# A helical minibinder against a tortoise deaminase domain

The surface covered by the binder runs from the edge of a sheet, past an arginine-bearing loop, onto helices rich in aromatic side chains. It belongs to a CMP/dCMP-type deaminase domain-containing protein from Chelonoidis abingdonii.

Target sequence: MQYMLYEIKWSNNKKPWQSCCHSTRTEHAEIHFIEDVFQEQRSDPSAHCSITWYMSWSPCGDCCKEIRDFLKDQPNVNLVIYVARIYWHKEETNRQGLRSLVNIGVTIRVMDLPAYSYCWRTFVDDDDEDEDDYWPRHFAPWIMLYSLELQTILQNIPSCLEISTDENQTPVFSLCVEDDQQKRALTSANP

Our starting binder has two helices: QRRRESALRSLRHLEKAFGALEEELENADDEDREELLEEMEELYDIFAEVMFEMIVEAARERRQ

This is the structural model for those sequences.
Amino acid sequence: MQYMLYEIKWSNNKKPWQSCCHSTRTEHAEIHFIEDVFQEQRSDPSAHCSITWYMSWSPCGDCCKEIRDFLKDQPNVNLVIYVARIYWHKEETNRQGLRSLVNIGVTIRVMDLPAYSYCWRTFVDDDDEDEDDYWPRHFAPWIMLYSLELQTILQNIPSCLEISTDENQTPVFSLCVEDDQQKRALTSANP
Amino acid sequence: QRRRESALRSLRHLEKAFGALEEELENADDEDREELLEEMEELYDIFAEVMFEMIVEAARERRQ
Repeated sequence: MQYMLYEIKWSNNKKPWQSCCHSTRTEHAEIHFIEDVFQEQRSDPSAHCSITWYMSWSPCGDCCKEIRDFLKDQPNVNLVIYVARIYWHKEETNRQGLRSLVNIGVTIRVMDLPAYSYCWRTFVDDDDEDEDDYWPRHFAPWIMLYSLELQTILQNIPSCLEISTDENQTPVFSLCVEDDQQKRALTSANP
Repeated sequence: QRRRESALRSLRHLEKAFGALEEELENADDEDREELLEEMEELYDIFAEVMFEMIVEAARERRQ
């Protein structure tokens, strides 16, 4: 299921609109935002608008096309997207979709610990007394690996995120780069 | 609320399980290593799902 937390900040309004949505069987969260949420919240079409999405999955290639068309029609909108996971990160249509968004000025990042902390503080309204261990330090290296994978997508280089298998010819959880210059603790996979 | 505390407990459990897998990974041979990495990925997937579900639920409750 796709979850989305969002902020809409209008240049003529001091307070951002912060809410959430999720996908249904018939509608992606991204489409619901574009067609319903944004239209209902628009106050002045000429005002500058900053939108931030926090998503559990990156948008698929088809949703990326819809997002692009939306932004073409909304020149005063700036969009930033944080994603926890990259939807079918090896599929070329999804990879090209993400690149096409960045090419038109969308910022795309993987959710890091500060982003999780911000979402918690903003949407959950926390007192920090009971939450001294709720930030998952053990996941930080994994978040970094997904951030590197996103960079390979955006720079159009081969995927680096594979599950390690035995030697030779199988995909591995490693950086998939030239051997001697870029070696890591993990083995590389060949295309 | 109690649901929030239950979700936080679940997140702590996931983090502890992940940390245990990291320790096993340090001493794993190649076959065990691959399996452990798959388990770690699955735990992160669950973590992300639980985090977003919990935050969405809390955001809906604030409107009440």

Every structure and outcome here is a model's prediction, and none comes from experiment. Each mutant is built on, and compared with, the incumbent, our best design so far. Changes are always in the binder; the contact partners named are the target's.

## The aromatic helices and Arg85 loop

We begin with p.Glu15Ala/p.Phe18His/p.Asp45Ser. Glu15 touches target residues Pro136 to His138, Phe18 meets His138, Phe139 and Trp142, and Asp45 forms a salt bridge with Arg85. The calculation favors this mutant, which becomes the incumbent. Ala15 retains His138, His18 hydrogen-bonds to Trp142, and Ser45 to Arg85. Histidine may help by combining a flat ring with polarity, though no change is isolated.

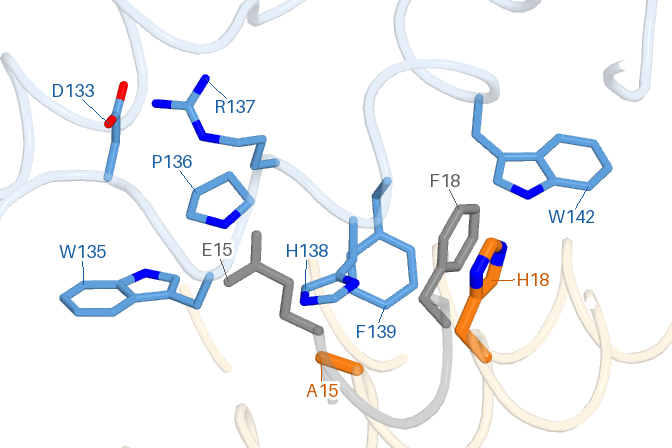
The sites of p.Phe18His/p.Glu15Ala near His138, Phe139 and Trp142, with old side chains gray, new ones orange and target residues blue. Each close-up shows one of several predicted models, with close polar atoms joined by dashes; some don't hold up in repeat predictions, and the text doesn't count them.

Next comes p.Leu43Met/p.Ser45Thr/p.Ala59Leu. Leu43 grazes target Phe139, Ser45 bonds to Arg85, and Ala59 rests on Phe123. The predicted effect is negative. Leu59 adds Ser19 and Cys20, but Thr45 only packs against Arg85, and the lost hydrogen bonds may outweigh that gain.

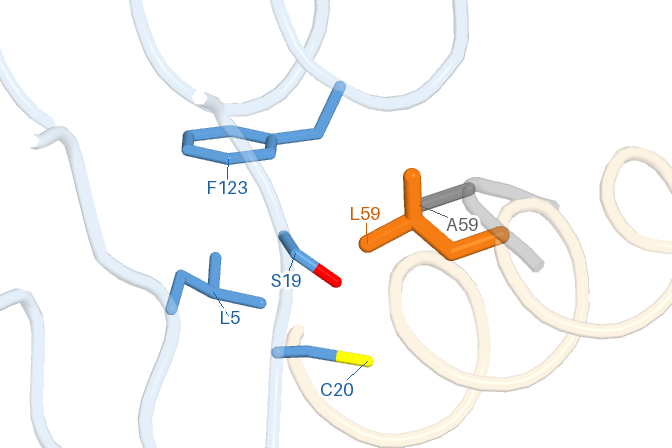
Here p.Ala59Leu appears with target Ser19, Cys20 and Phe123.

In p.Leu11Met/p.Phe47Val, Leu11 starts against target Trp135, and Phe47 against Tyr116, Trp135, Pro136 and Phe139. The modelled interface deteriorates. The binder shifts, Met11 meets Tyr134, and Val47 keeps only Phe139, probably being too short to span this patch.

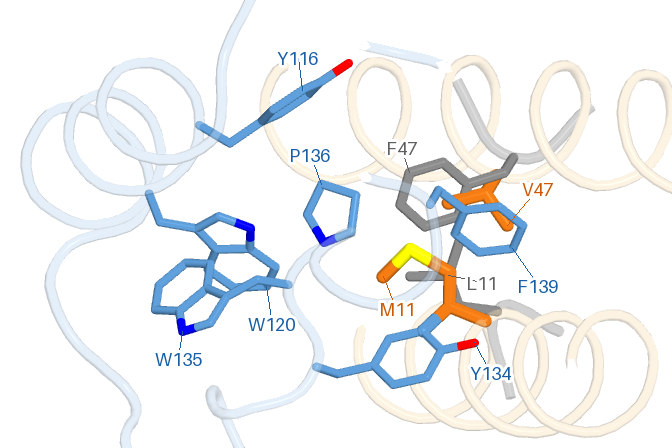
The changes p.Phe47Val/p.Leu11Met beside target Trp135, Pro136 and Phe139.

## The flanks near Ile163 and Phe123

Now take p.Glu34Asp/p.Leu37Ile/p.Ala59Gly. Glu34 and Leu37 both touch target Ile163, while Ala59 touches Phe123. This is predicted to impair binding. Ile37 turns to Trp142, Asp34 has no lasting partner, and Gly59 hardly reaches Phe123, suggesting that thinner packing at both flanks is costly.

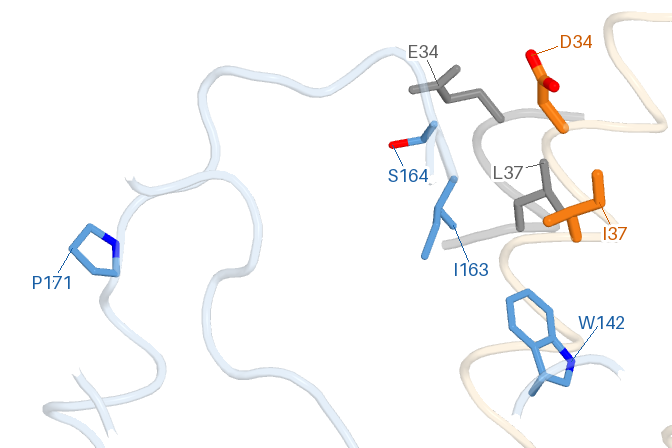
The changes p.Leu37Ile/p.Glu34Asp with target Trp142 and Ile163.

With p.Leu8Val/p.Glu41His/p.Ala59Trp, we replace Leu8 on target Trp135, Glu41 on Trp142 and Tyr146, and Ala59 on Phe123. The modelled interface improves, giving a new incumbent. Val8 loses steady contact, but His41 keeps glutamate's hydrogen bond to Tyr146 and adds Ile163, which binder Glu38 also engages. Trp59 covers Ser19, Cys20 and Phe123. Leucine reached those too, so any benefit may depend on the broad ring or the accompanying changes.

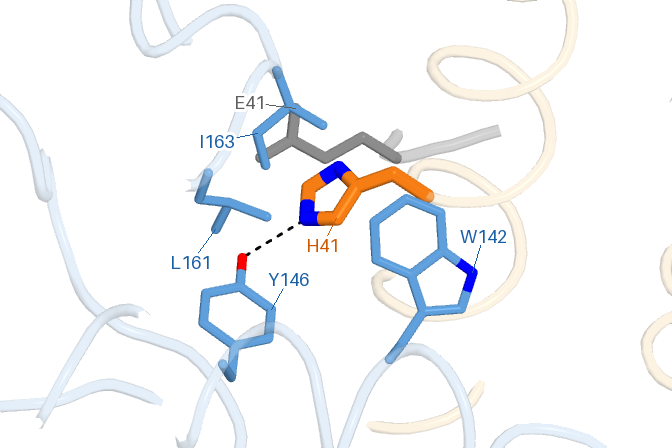
Here p.Glu41His appears with target Trp142, Tyr146 and Ile163.

## The sheet and its surroundings

Consider p.Arg3His/p.Glu49Val/p.Arg62Gly. Arg3 has no steady partner, Glu49 touches target Tyr3 and pairs with Arg85, and Arg62 bonds to the backbone of Thr122 and Phe123. The calculation disfavors it. His3 stays unengaged, while Val49 and Gly62 give up the salt bridge and hydrogen bonds, plausibly explaining the decline.

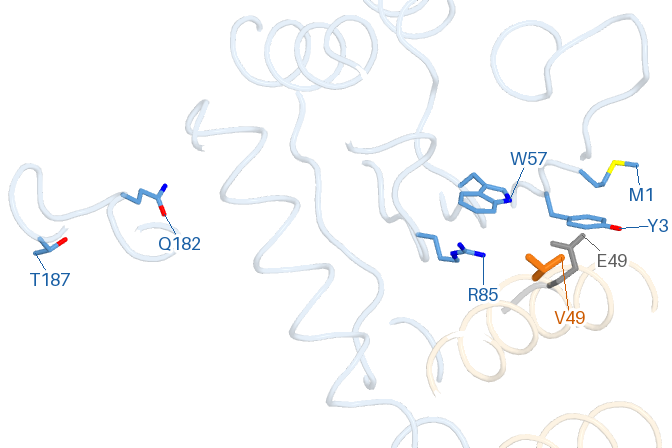
The change p.Glu49Val near target Tyr3 and Arg85.

Then comes p.Phe52Trp/p.Ala58Gly. Phe52 nestles among target Tyr3, Leu5, Tyr54, Met55, Ser56 and Met111; Ala58 touches Val124. The predicted effect is strongly negative. Trp52 gains Ala84, Tyr116 and a hydrogen bond to the Tyr54 backbone, yet loses Leu5, and Gly58 loses Val124. The larger ring may fit poorly, and glycine may loosen the helix.

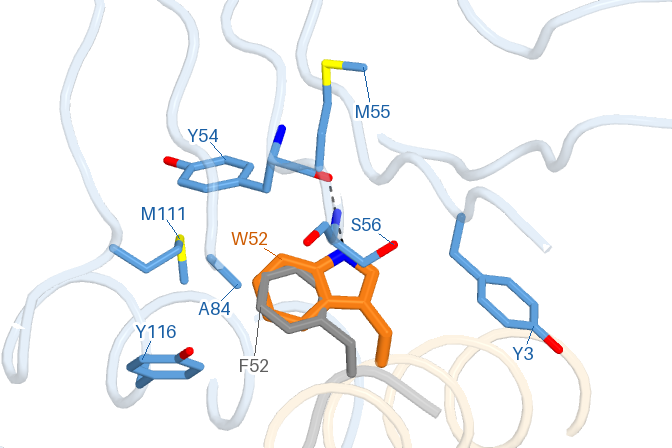
The change p.Phe52Trp among target Tyr3, Tyr54, Met55 and Met111.

In p.Arg4Glu/p.Leu37Ser/p.Trp59Ser, Arg4 initially brushes target Trp120 and Val124, Leu37 lies on Trp142, and Trp59 covers Ser19, Cys20 and Phe123. This mutant is disfavored by the calculation. All three replacements merely skim the target, so lost hydrophobic packing is a likely cause.

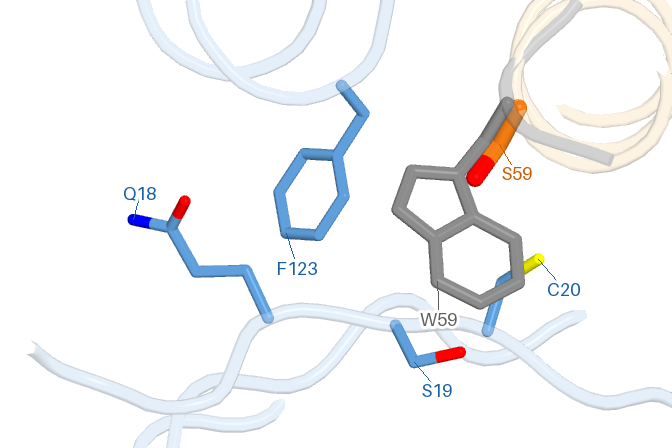
Here p.Trp59Ser appears with target Ser19, Cys20 and Phe123.

We turn to p.His18Phe/p.Leu43Tyr/p.Phe52Ala. His18 contacts target Phe139 and Trp142, Leu43 grazes Phe139, and Phe52 occupies its pocket by the sheet. Predicted binding is severely impaired. The model cannot place the binder reliably, so we have no new contacts to read. Emptying the pocket is the leading suspect, since the starting design already accommodated Phe18.

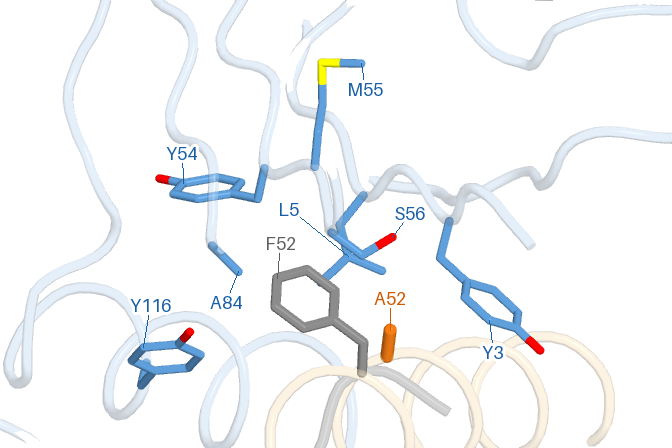
The site of p.Phe52Ala with target Tyr3, Leu5 and Tyr54.

## Around Tyr134 and Trp120

Next is p.Arg12Met/p.Leu43Ala/p.Glu57Tyr. Arg12 leans on target Tyr134, Leu43 skims Phe139, and Glu57 has no regular partner. The modelled interface deteriorates. Met12 lets go of Tyr134 and the others add nothing; beyond that small loss, the contacts offer no explanation.

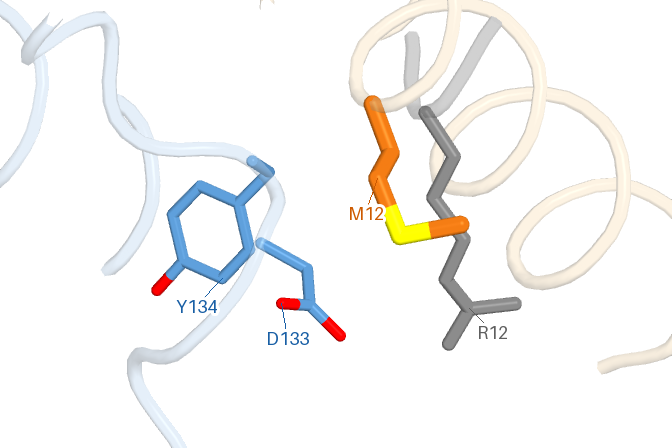
The change p.Arg12Met beside target Asp133 and Tyr134.

For p.Arg3Ile/p.Arg4Lys/p.Phe47Tyr, Arg3 starts free, Arg4 brushes target Trp120 and Val124, and Phe47 spans Tyr116, Trp135, Pro136 and Phe139. The predicted effect is neutral, so the incumbent stays. Lys4 pairs with Asp125, while Tyr47 keeps Pro136 and Phe139 and bonds to the Tyr134 backbone. Another aromatic ring seems acceptable here.

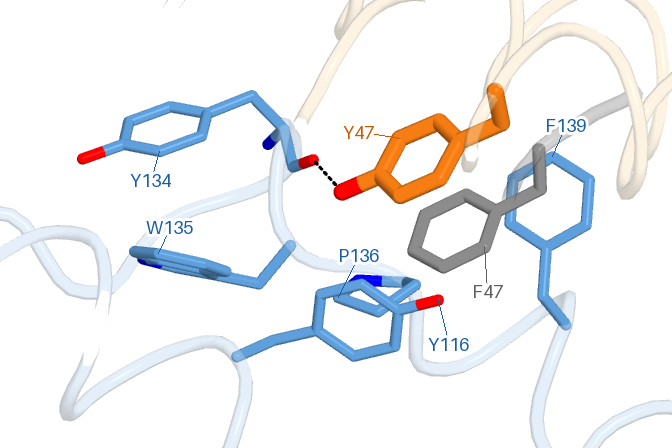
Here p.Phe47Tyr appears with target Tyr134, Pro136 and Phe139.

Now p.Met51Leu/p.Ile55Met alters Met51, on target Trp120, and Ile55, on Leu5, Cys119, Phe123 and Val124. It is predicted to improve binding and becomes the incumbent. Leu51 adds Tyr116, while binder Met55 keeps all its predecessor's partners except Phe123. Both remain hydrophobic, so a better match of shape is plausible, though the contacts alone do not establish it.

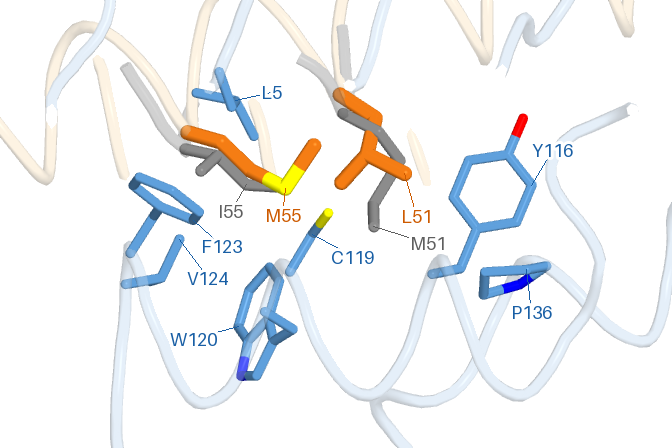
The changes p.Ile55Met/p.Met51Leu among target Leu5, Tyr116, Cys119 and Trp120.

## Between the sheet and Trp142

Take p.Ala17Arg/p.Tyr44Phe/p.Glu49Asp. Ala17 is unengaged. Tyr44 packs against target Phe139, Trp142 and Tyr146 and bonds to Tyr116 and the Ala84 backbone; Glu49 contacts Met1, Tyr3 and Arg85. The calculation finds little difference. Phe44 loses the hydrogen bonds but keeps the packing, and Asp49 preserves the salt bridge, perhaps the features that matter most.

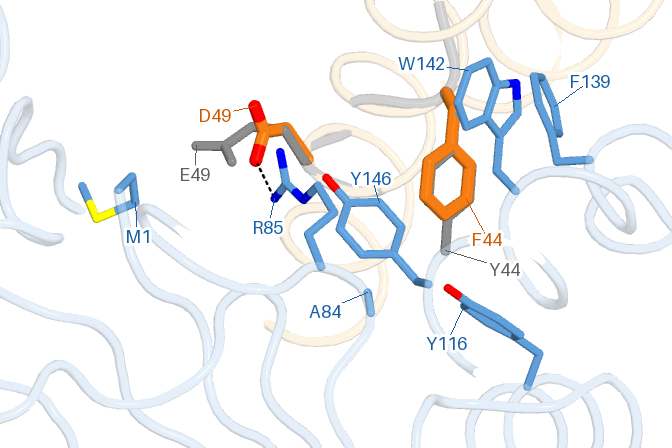
The changes p.Tyr44Phe/p.Glu49Asp near target Arg85, Tyr116 and Trp142.

In p.Leu14Gly/p.Leu37Val/p.Phe52Tyr, Leu14 initially grazes target Phe139, Leu37 touches Trp142, and Phe52 fills its pocket. The predicted effect is negative. Gly14 and Val37 keep those contacts, while Tyr52 bonds to the target's Met55 backbone but loses Met111. The pocket may accommodate a hydroxyl poorly, or glycine may weaken the first helix.

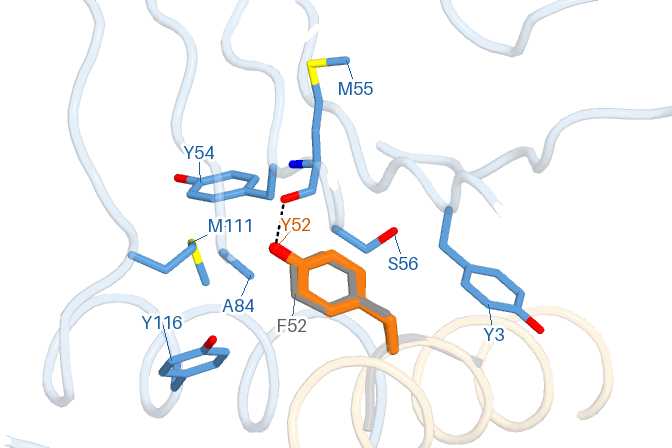
Here p.Phe52Tyr appears with target Tyr54, Met55 and Met111.

With p.Leu43Thr/p.Phe47Tyr/p.Ala48Asp, we change Leu43 near target Phe139, Phe47 on Trp135, Pro136 and Phe139, and Ala48 against Arg85. The calculation disfavors the combination. Thr43 loses contact, Tyr47 retains its packing, and Asp48 bonds to Arg85 and Tyr116, while binder Ser45 and Tyr44 each lose a hydrogen bond to those partners. Since Tyr47 was tolerated earlier, crowding by aspartate is a possible cause.

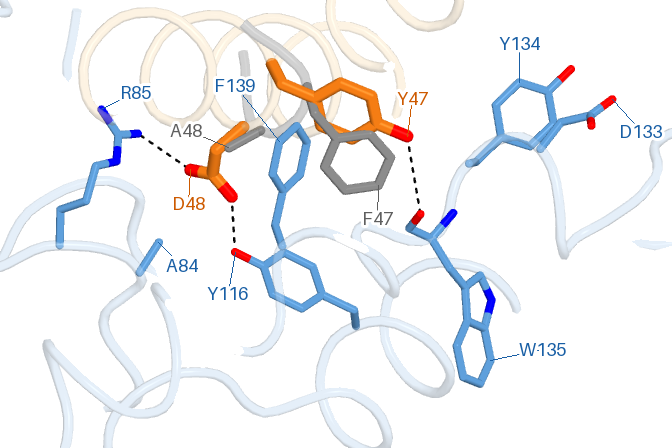
The changes p.Phe47Tyr/p.Ala48Asp with target Arg85, Tyr116 and Trp135.

Consider p.Val8Leu/p.Tyr44Phe/p.Ser45Asp. Val8 now touches target Trp135, Tyr44 bridges Ala84 and the aromatic helices, and Ser45 bonds to Arg85. The modelled interface holds level. Leu8 moves to Trp120, Phe44 keeps its packing, and Asp45 restores the salt bridge. Arg85 apparently accepts either serine or aspartate.

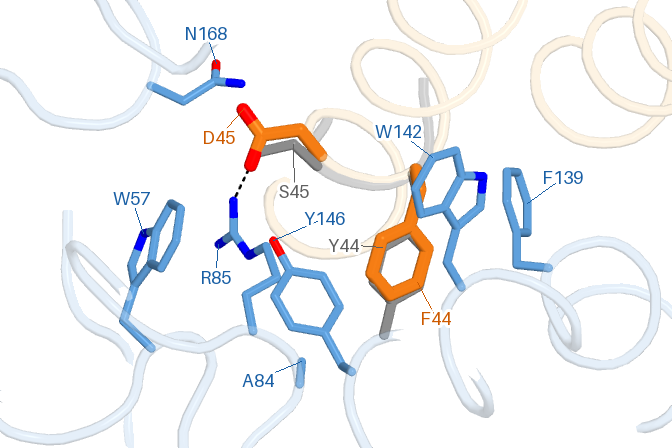
The changes p.Tyr44Phe/p.Ser45Asp near target Ala84, Arg85 and Trp142.

Then we have p.Leu37Ile/p.Glu38Asn/p.Phe47Leu. Leu37 touches target Trp142, Glu38 meets Ile163 and Ser164, and Phe47 covers Trp135, Pro136 and Phe139. The modelled interface deteriorates sharply. Ile37 hardly reaches Trp142, Asn38 keeps only a hydrogen bond to the Ser164 backbone, and Leu47 only Phe139. As with valine, losing the ring at 47 probably contributes.

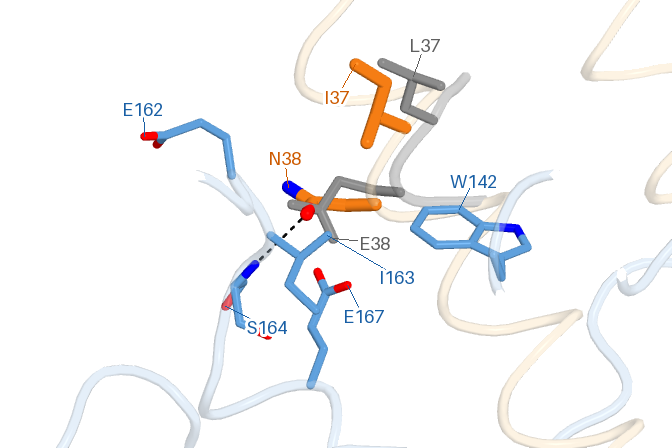
The changes p.Glu38Asn/p.Leu37Ile beside target Trp142, Ile163 and Ser164.

In p.Tyr44Phe/p.Glu53Lys, both original residues make hydrogen bonds: Tyr44 to target Ala84 and Tyr116, Glu53 to Tyr3. Predicted binding is essentially unchanged. Both replacements lose those bonds while keeping their packing, suggesting that the bonds contribute little.

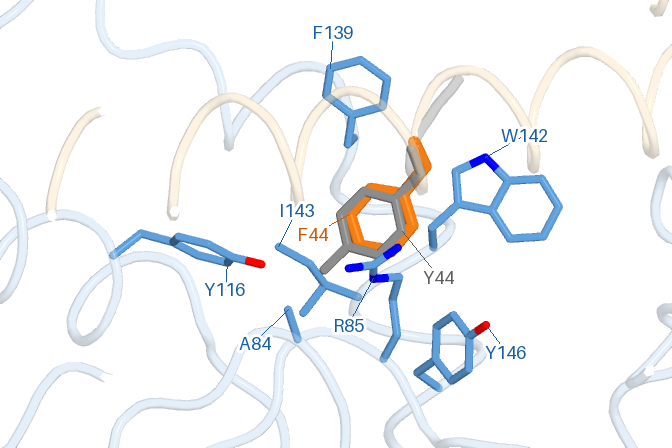
Here p.Tyr44Phe appears with target Ala84, Tyr116 and Trp142.

## What this surface asks for

The best design carries p.Leu8Val/p.Glu15Ala/p.Phe18His/p.Glu41His/p.Asp45Ser/p.Met51Leu/p.Ile55Met/p.Ala59Trp. The calculation strongly favors it over the start and models its interface confidently.

Its sequence is: QRRRESAVRSLRHLAKAHGALEEELENADDEDREELLEEMHELYSIFAEVLFEMMVEAWRERRQ

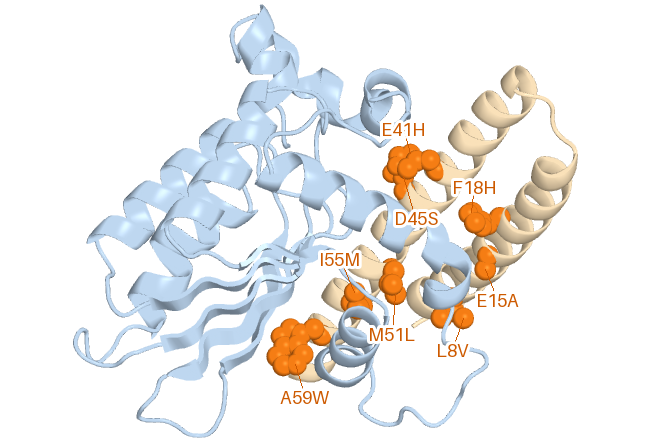
The whole final complex, with the target pale blue, the binder pale orange and side chains differing from the start as orange spheres.

Because the changes came in groups, our advice is inference. The predictions favor a binder with phenylalanine at 52 in the pocket by the sheet, and aromatic rings at 44 and 47 against the target's helices. They favor leucine at 51 with methionine at 55, leucine at 37, histidines at 18 and 41 beside target Trp142, and tryptophan at 59 over Phe123. Facing target Arg85, they prefer serine or aspartate at 45, alanine at 48 and an acid at 49.

They argue against resizing the ring at 52, putting aliphatic side chains at 47, introducing helical glycines, or expecting an extra hydrogen bond to compensate for poorer packing.